Mutating a nanobody against a dynein light chain

The target was a dynein light chain from Eutreptiella gymnastica.

Target sequence: MASAVDKKEKEGENVTVTDRKATVIKSEMSEEMTANATRWCNQALDKCKEGTPNQEREIAKHVKEQFDKQYGATWHCGFGSNFGAHVTYEEGRFLLFNVGQYNLILWKHM

Starting nanobody, numbered sequentially along the chain: DVQLQESGGGLVQAGGSLRLSCAASGSTLDNYLVGWWRQAPGKEREFVARILLGTNIKLADSVKGRFTISIDSAENTLALQMNRLKPEDTAVYYCFAVLGGKYWGQGTQVTVSS

Folding the sequences together gives this model.
Amino acid sequence: MASAVDKKEKEGENVTVTDRKATVIKSEMSEEMTANATRWCNQALDKCKEGTPNQEREIAKHVKEQFDKQYGATWHCGFGSNFGAHVTYEEGRFLLFNVGQYNLILWKHM
Amino acid sequence: DVQLQESGGGLVQAGGSLRLSCAASGSTLDNYLVGWWRQAPGKEREFVARILLGTNIKLADSVKGRFTISIDSAENTLALQMNRLKPEDTAVYYCFAVLGGKYWGQGTQVTVSS
């Protein structure tokens, strides 16, 4: 458990996350990565309310940045309700899932 | 602020049953990766069972047919039902979760006497 001082100063904002259910459409990622993507997507959805300018892009940015930080660059992310995508990705580095009305696509390519 | 607390360990004769519970605070277990590992005396910690995103279940080969893993969504608890216990199941059992990091409980002792 993090110390009370670190937790409070670090960002009292972080541990209150609305946990929305993600349903995997296609995954070539580890289970840990899939669970982390779900958590970080939920964090972004809490911070970027509907009506926020560039909401979907800001959500994609958050998830991509968390993956770069945890797993190394360079990750790419798309987020929205209605899109097509076709991407080249490294083995084991692709995830597509649904959360509510949105889909998230996440992949790594050099 | 995610905390995991195991309960239900104890001493049981071979062939018996135990049910372990892991209570979670600070997060909804159904949405992430949760499960159980165990560590026997003198051995490394080993995988027992896990649930991914509330529905995808995997069990170690050594416990298939004897152990069942489940989540009680109303209580937000993870359970491990252990049947037909054997002395080799003796270990400290740890609850774990992945949700923006890894979280472990403190462990609960299970001892199976022959």

All structures and binding effects here came from computation rather than measurement.

Trial 1 changed the binder's leucine 53 to tyrosine and glycine 100 to leucine: a far worse binder, by prediction. Both original residues made backbone hydrogen bonds, Leu53 in CDR2 to target Lys21 and Gly100 in CDR3 to target Asn36. The variant could not be placed reliably, perhaps because added bulk obstructed one of these close approaches.

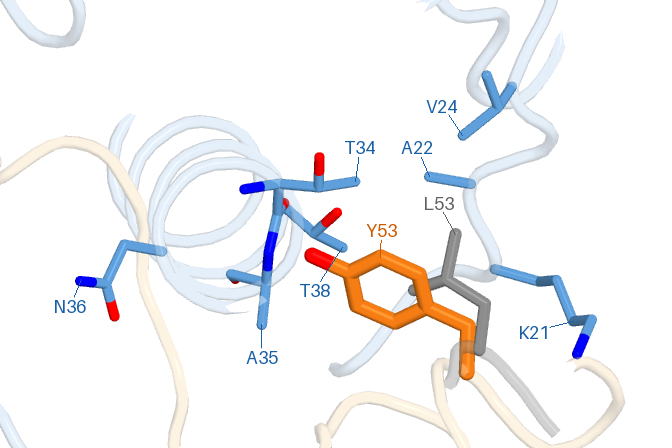
Leucine 53 to tyrosine, overlaid on the parent pose near target Lys21 and Ala22, with the old side chain gray, the new one orange and target residues blue. Here and below, any dashes link polar atoms that lie close in one sampled model; the discussion ignores those that don't recur across predictions.

In trial 2, leucine 52 to phenylalanine with lysine 102 to arginine was a predicted improvement. Leu52 had rested against target Glu31, and the larger ring also reached target Thr34. Arg102 kept the salt bridge to target Glu32 and added packing against it, while binder Asn31 gained contact with target Lys21. Fuller coverage of the target helix may explain the gain, though neither mutation was tested alone. This variant became the parent sequence.

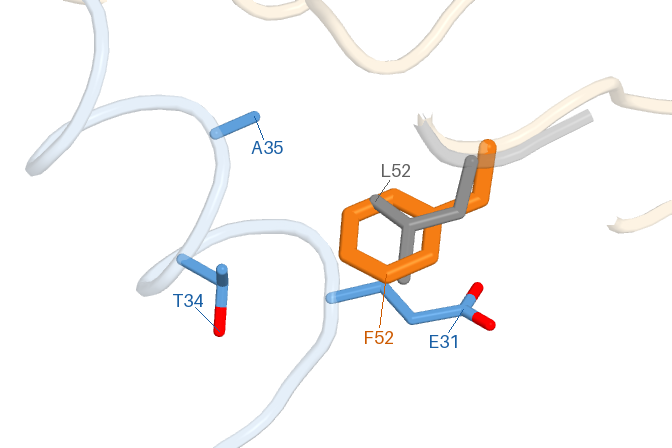
Leucine 52 to phenylalanine, beside target Glu31, Thr34 and Ala35.

In the modelled complex for trial 3, the variant with phenylalanine 52 to glutamate and arginine 102 to lysine bound far less favorably than the parent sequence. No dependable arrangement emerged. Lysine had already paired with target Glu32 in the starting design, so the likelier cause was Glu52, which would put a negative charge beside target Glu31.

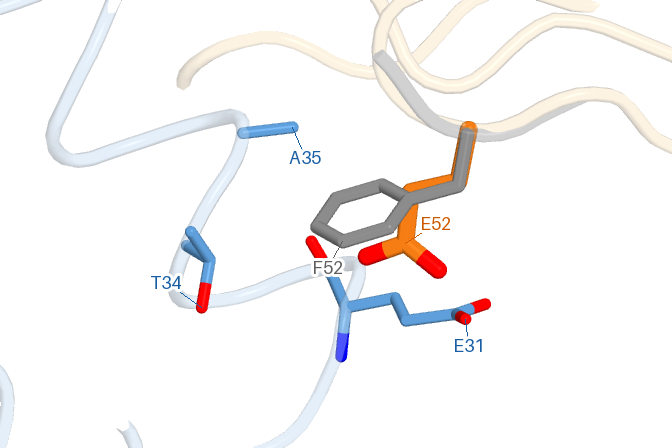
Phenylalanine 52 to glutamate, overlaid on the parent pose near target Glu31 and Thr34.

Trial 4 changed leucine 33 to phenylalanine and phenylalanine 52 to tyrosine: predicted binding deteriorated sharply versus the parent sequence. Leu33 in CDR1 had lain against target Glu31 and Glu32, sharing Glu31 with binder Phe52. Enlarging both residues may have crowded that spot, but the variant's placement was too uncertain to tell.

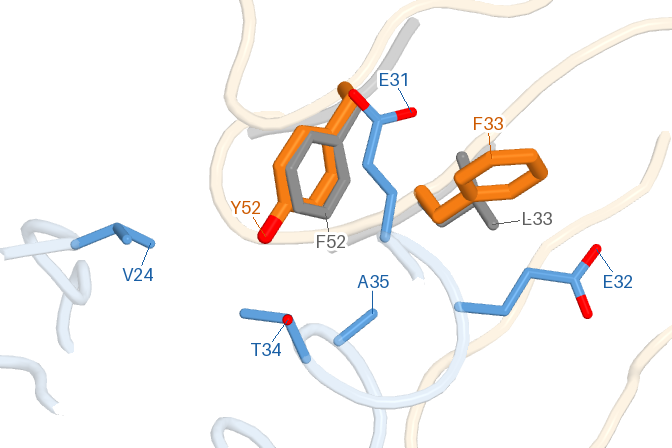
Leucine 33 to phenylalanine and phenylalanine 52 to tyrosine, with target Glu31, Glu32 and Thr34.

Trial 5 changed valine 98 to asparagine and glycine 101 to tyrosine: a much poorer binder in the computation. Val98 had nestled against target Glu32 and Ala35, and the Gly101 backbone had bonded to target Asn36. The variant found no convincing fit, possibly because it lost a nonpolar contact or glycine's backbone freedom.

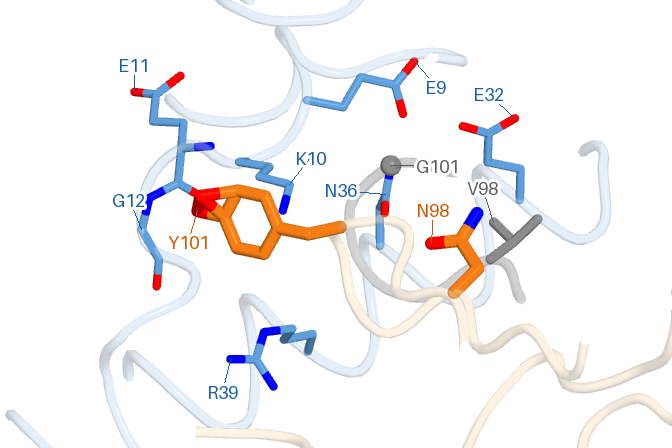
Valine 98 to asparagine and glycine 101 to tyrosine, with target Glu32, Asn36 and Arg39.

In trial 6, glycine 26 to glutamate with asparagine 56 to tyrosine was a predicted setback. Gly26 had made a backbone hydrogen bond to target Arg39, whereas Glu26 only grazed target Asn14, Thr16, Asp19 and Arg39. Position 56 lost its faint contact with target Glu31. The missing hydrogen bond was plausibly the greater cost.

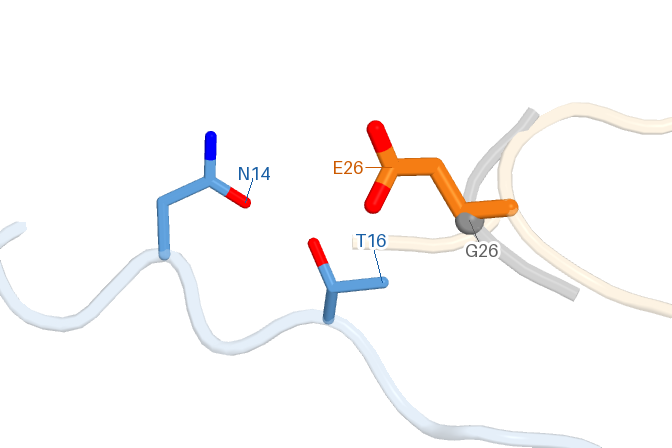
Glycine 26 to glutamate, near target Asn14 and Thr16.

In the modelled complex for trial 7, the leucine 99 to serine variant bound more favorably than the parent sequence. Leu99 had leaned on target Arg39, while serine only brushed that residue and target Asn36. Elsewhere, binder Asp1 gained a salt bridge to target Arg39, and binder Thr28 a hydrogen bond to target Asp19. A small polar side chain may have left the arginine more room for other partners. Ser99 was carried forward.

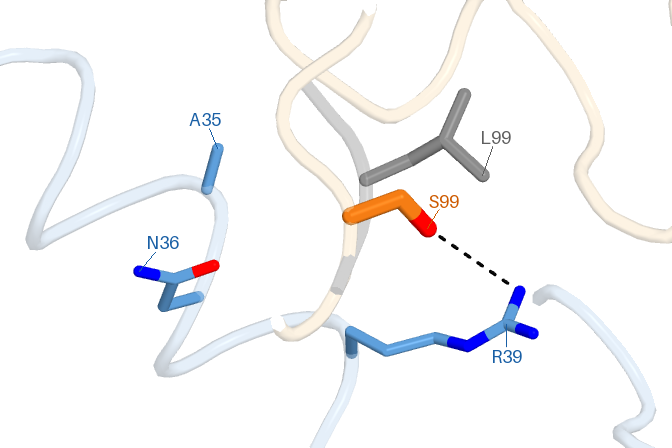
Leucine 99 to serine, beside target Ala35, Asn36 and Arg39.

Trial 8 changed asparagine 31 to glutamate and glycine 100 to asparagine: computed binding fell far below that of the parent sequence. Asn31 had bonded to the backbone of target Asp19 and touched target Lys21, while Gly100 had bonded to target Asn36. The new contacts could not be established. Repulsion from target Asp19 and crowding in CDR3 were both possible causes.

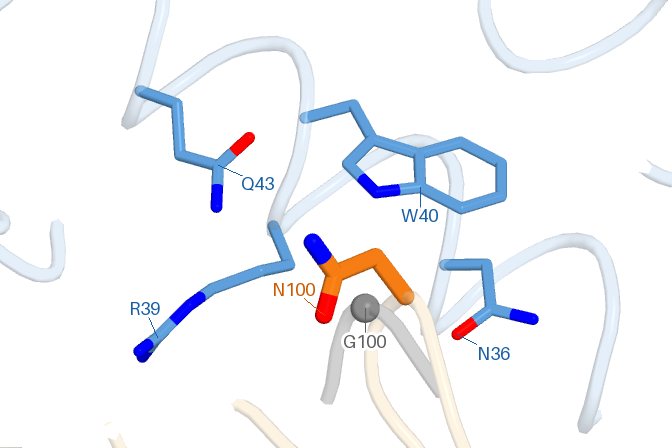
Glycine 100 to asparagine, overlaid on the parent pose near target Asn36, Arg39 and Trp40.

Trial 9 changed leucine 53 to isoleucine and glycine 54 to methionine: a far weaker predicted binder. Position 53 lost its backbone hydrogen bond to target Lys21 and only skimmed that residue and target Val24. Met54 lost glycine's light contact with the same lysine. Binder Asp30 also gave up its backbone bond there, and binder Asp1 its salt bridge, suggesting a disturbance that spread beyond CDR2.

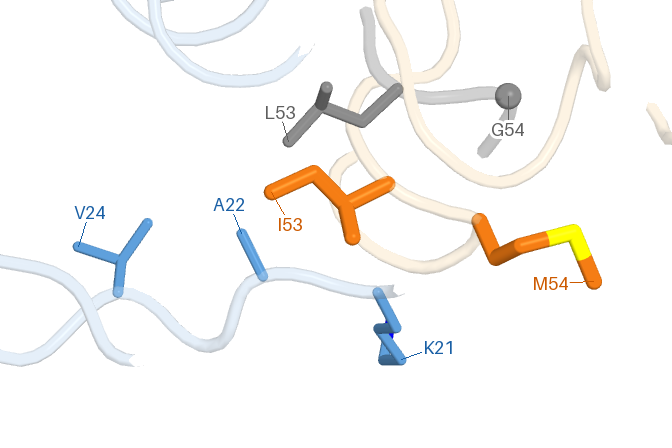
Leucine 53 to isoleucine and glycine 54 to methionine, with target Lys21, Ala22 and Val24.

In trial 10, leucine 33 to serine with valine 98 to phenylalanine was predicted to be a major setback. The original side chains had together covered target Glu31, Glu32 and Ala35, and the variant had no trustworthy placement. Serine may have offered too little packing surface, or phenylalanine may have been too large for valine's space.

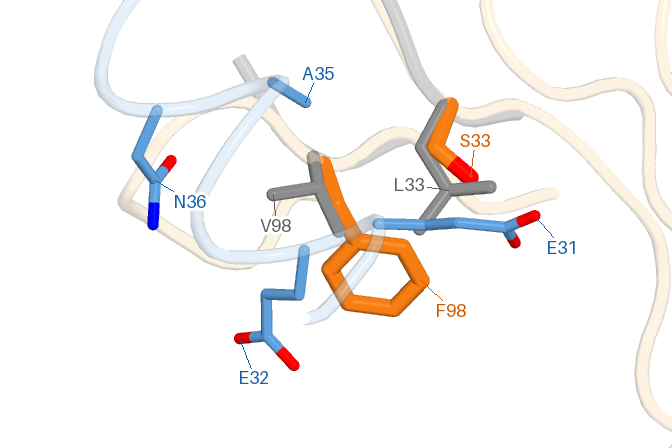
Leucine 33 to serine and valine 98 to phenylalanine, overlaid on the parent pose near target Glu31, Glu32 and Ala35.

In the modelled complex for trial 11, the variant carrying only glycine 26 to glutamate bound far less favorably than the parent sequence. Glu26 replaced the backbone bond to target Arg39 with a salt bridge, and the binder shifted. Its Asn31 gained hydrogen bonds to target Ala22 and Thr38, but its Asp1 lost the bridge to target Arg39 and its Thr28 the bonds to target Asp19. The new charge pair apparently did not repay what it displaced.

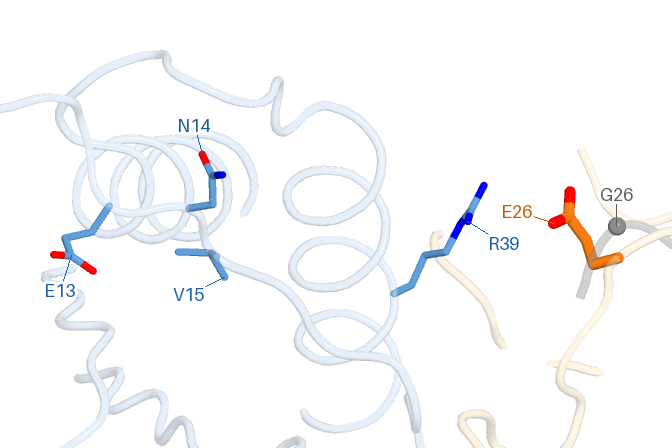
Glycine 26 to glutamate, with target Glu13, Asn14 and Arg39.

Trial 12 changed arginine 102 to leucine: predicted binding deteriorated severely versus the parent sequence. Arg102 had formed a salt bridge with target Glu32, which leucine cannot do, and no reliable complex resulted. Since lysine had also made that bridge, this single mutation suggested that positive charge mattered here.

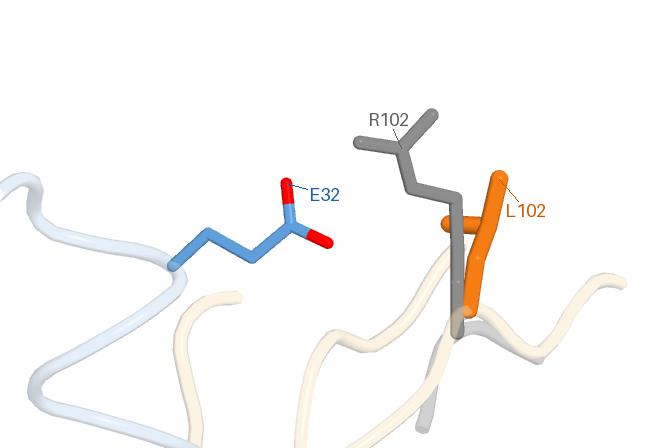
Arginine 102 to leucine, overlaid on the parent pose beside target Glu32.

Trial 13 changed asparagine 31 to glutamine and valine 98 to histidine: a much worse binder, as modelled. Its position on the target remained uncertain. The longer glutamine may have missed asparagine's bond to the backbone of target Asp19, or the bulkier, more polar histidine may have fitted poorly against target Glu32 and Ala35.

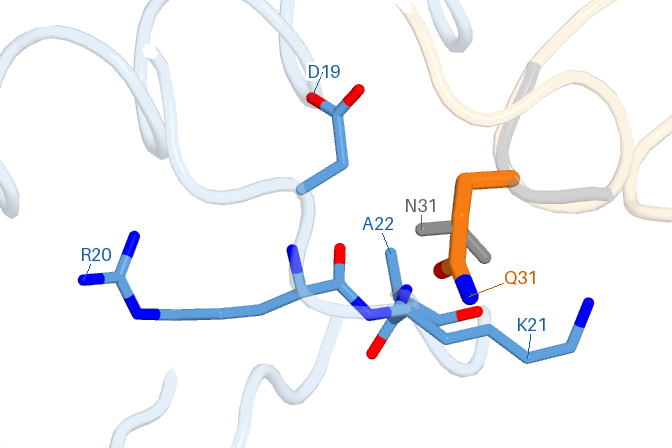
Asparagine 31 to glutamine, overlaid on the parent pose near target Asp19 and Lys21.

In trial 14, asparagine 31 to glycine with leucine 33 to tyrosine was a predicted improvement. Gly31 gave up the bond to target Asp19 and only brushed target Lys21 and Thr38. Tyr33 kept the packing against target Glu31 but not Glu32. The binder shifted, so that its Asp30 traded a backbone bond to target Lys21 for a salt bridge and its Phe96 met target Glu32. Its Asp1 lost the bridge to target Arg39, and its Leu53 the bond to target Lys21. The benefit may have come from this repositioning, since the mutated residues' own contacts did not explain it. Both mutations entered the parent sequence.

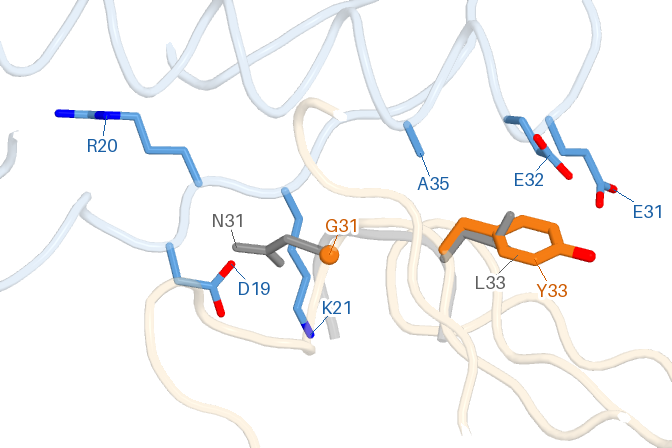
Asparagine 31 to glycine and leucine 33 to tyrosine, with target Asp19, Lys21, Glu31 and Glu32.

In the modelled complex for trial 15, the variant with threonine 28 to serine and asparagine 56 to serine bound about as favorably as the parent sequence. Thr28 had lightly touched target Val17 and Asp19, whereas Ser28 settled against the aspartate and made a backbone hydrogen bond to it. Position 56 had no lasting contact in either form. The added bond brought no evident benefit, and the parent sequence was kept.

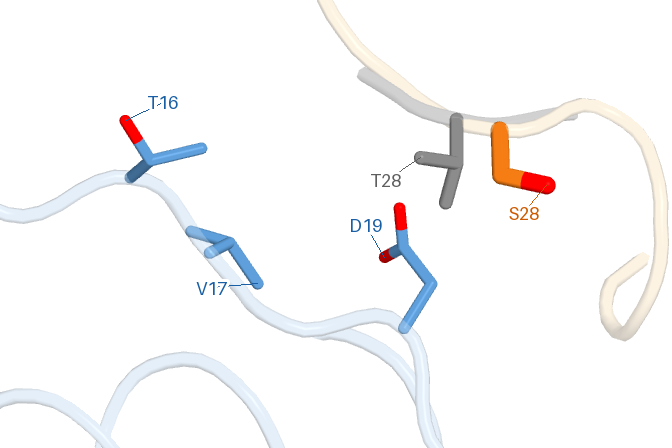
Threonine 28 to serine, near target Thr16, Val17 and Asp19.

Trial 16 changed threonine 28 to phenylalanine and glycine 101 to glutamate: computed binding deteriorated versus the parent sequence. Phe28 lost threonine's light contacts, and Glu101 exchanged the backbone bond to target Asn36 for a hydrogen bond to target Gln70. As the binder moved, its Asp30 switched salt bridges from target Lys21 to Arg39, and its Gly26 and Ser27 lost their bonds to that arginine. These losses seemingly outweighed binder Tyr33's new contacts with target Glu31 and Glu32.

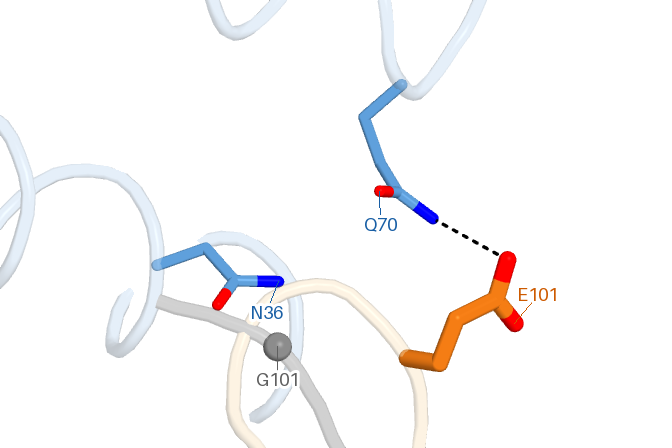
Glycine 101 to glutamate, with target Asn36 and Gln70.

The best design came from trial 14 and was predicted to bind far better than the start. It carried asparagine 31 to glycine, leucine 33 to tyrosine, leucine 52 to phenylalanine, leucine 99 to serine and lysine 102 to arginine.

Final sequence: DVQLQESGGGLVQAGGSLRLSCAASGSTLDGYYVGWWRQAPGKEREFVARIFLGTNIKLADSVKGRFTISIDSAENTLALQMNRLKPEDTAVYYCFAVSGGRYWGQGTQVTVSS

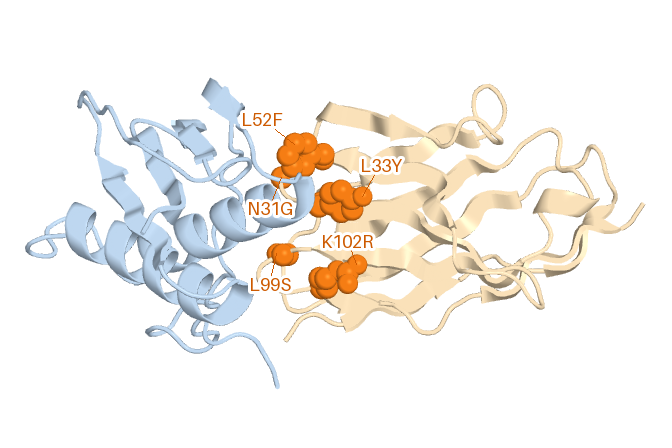
The whole final complex, with the target pale blue, the binder pale orange and side chains that differ from the start as orange spheres.

The predictions favored a binder that matched the target's charges, with Arg50 and Arg102 facing target Glu31 and Glu32, and Asp30 facing target Lys21. Around the two glutamates they favored aromatic packing from binder Tyr33, Phe52 and Phe96, alongside a compact, nonpolar Val98. Binder Tyr32, never varied, lay along the target helix and bonded to its Asn42, while binder Leu53 rested on target Ala22.

Elsewhere the predictions favored small binder residues: serine at 99, glycine at 31 when paired with Tyr33, and glycines at 26, 100 and 101, whose backbones bonded to target Arg39 or Asn36. The clearest things to avoid were glutamate at 26 and an uncharged leucine at 102. Acid at 52 and replacements of Leu53, Val98, Gly100 or Gly101 were also disfavored, though only as parts of paired mutations.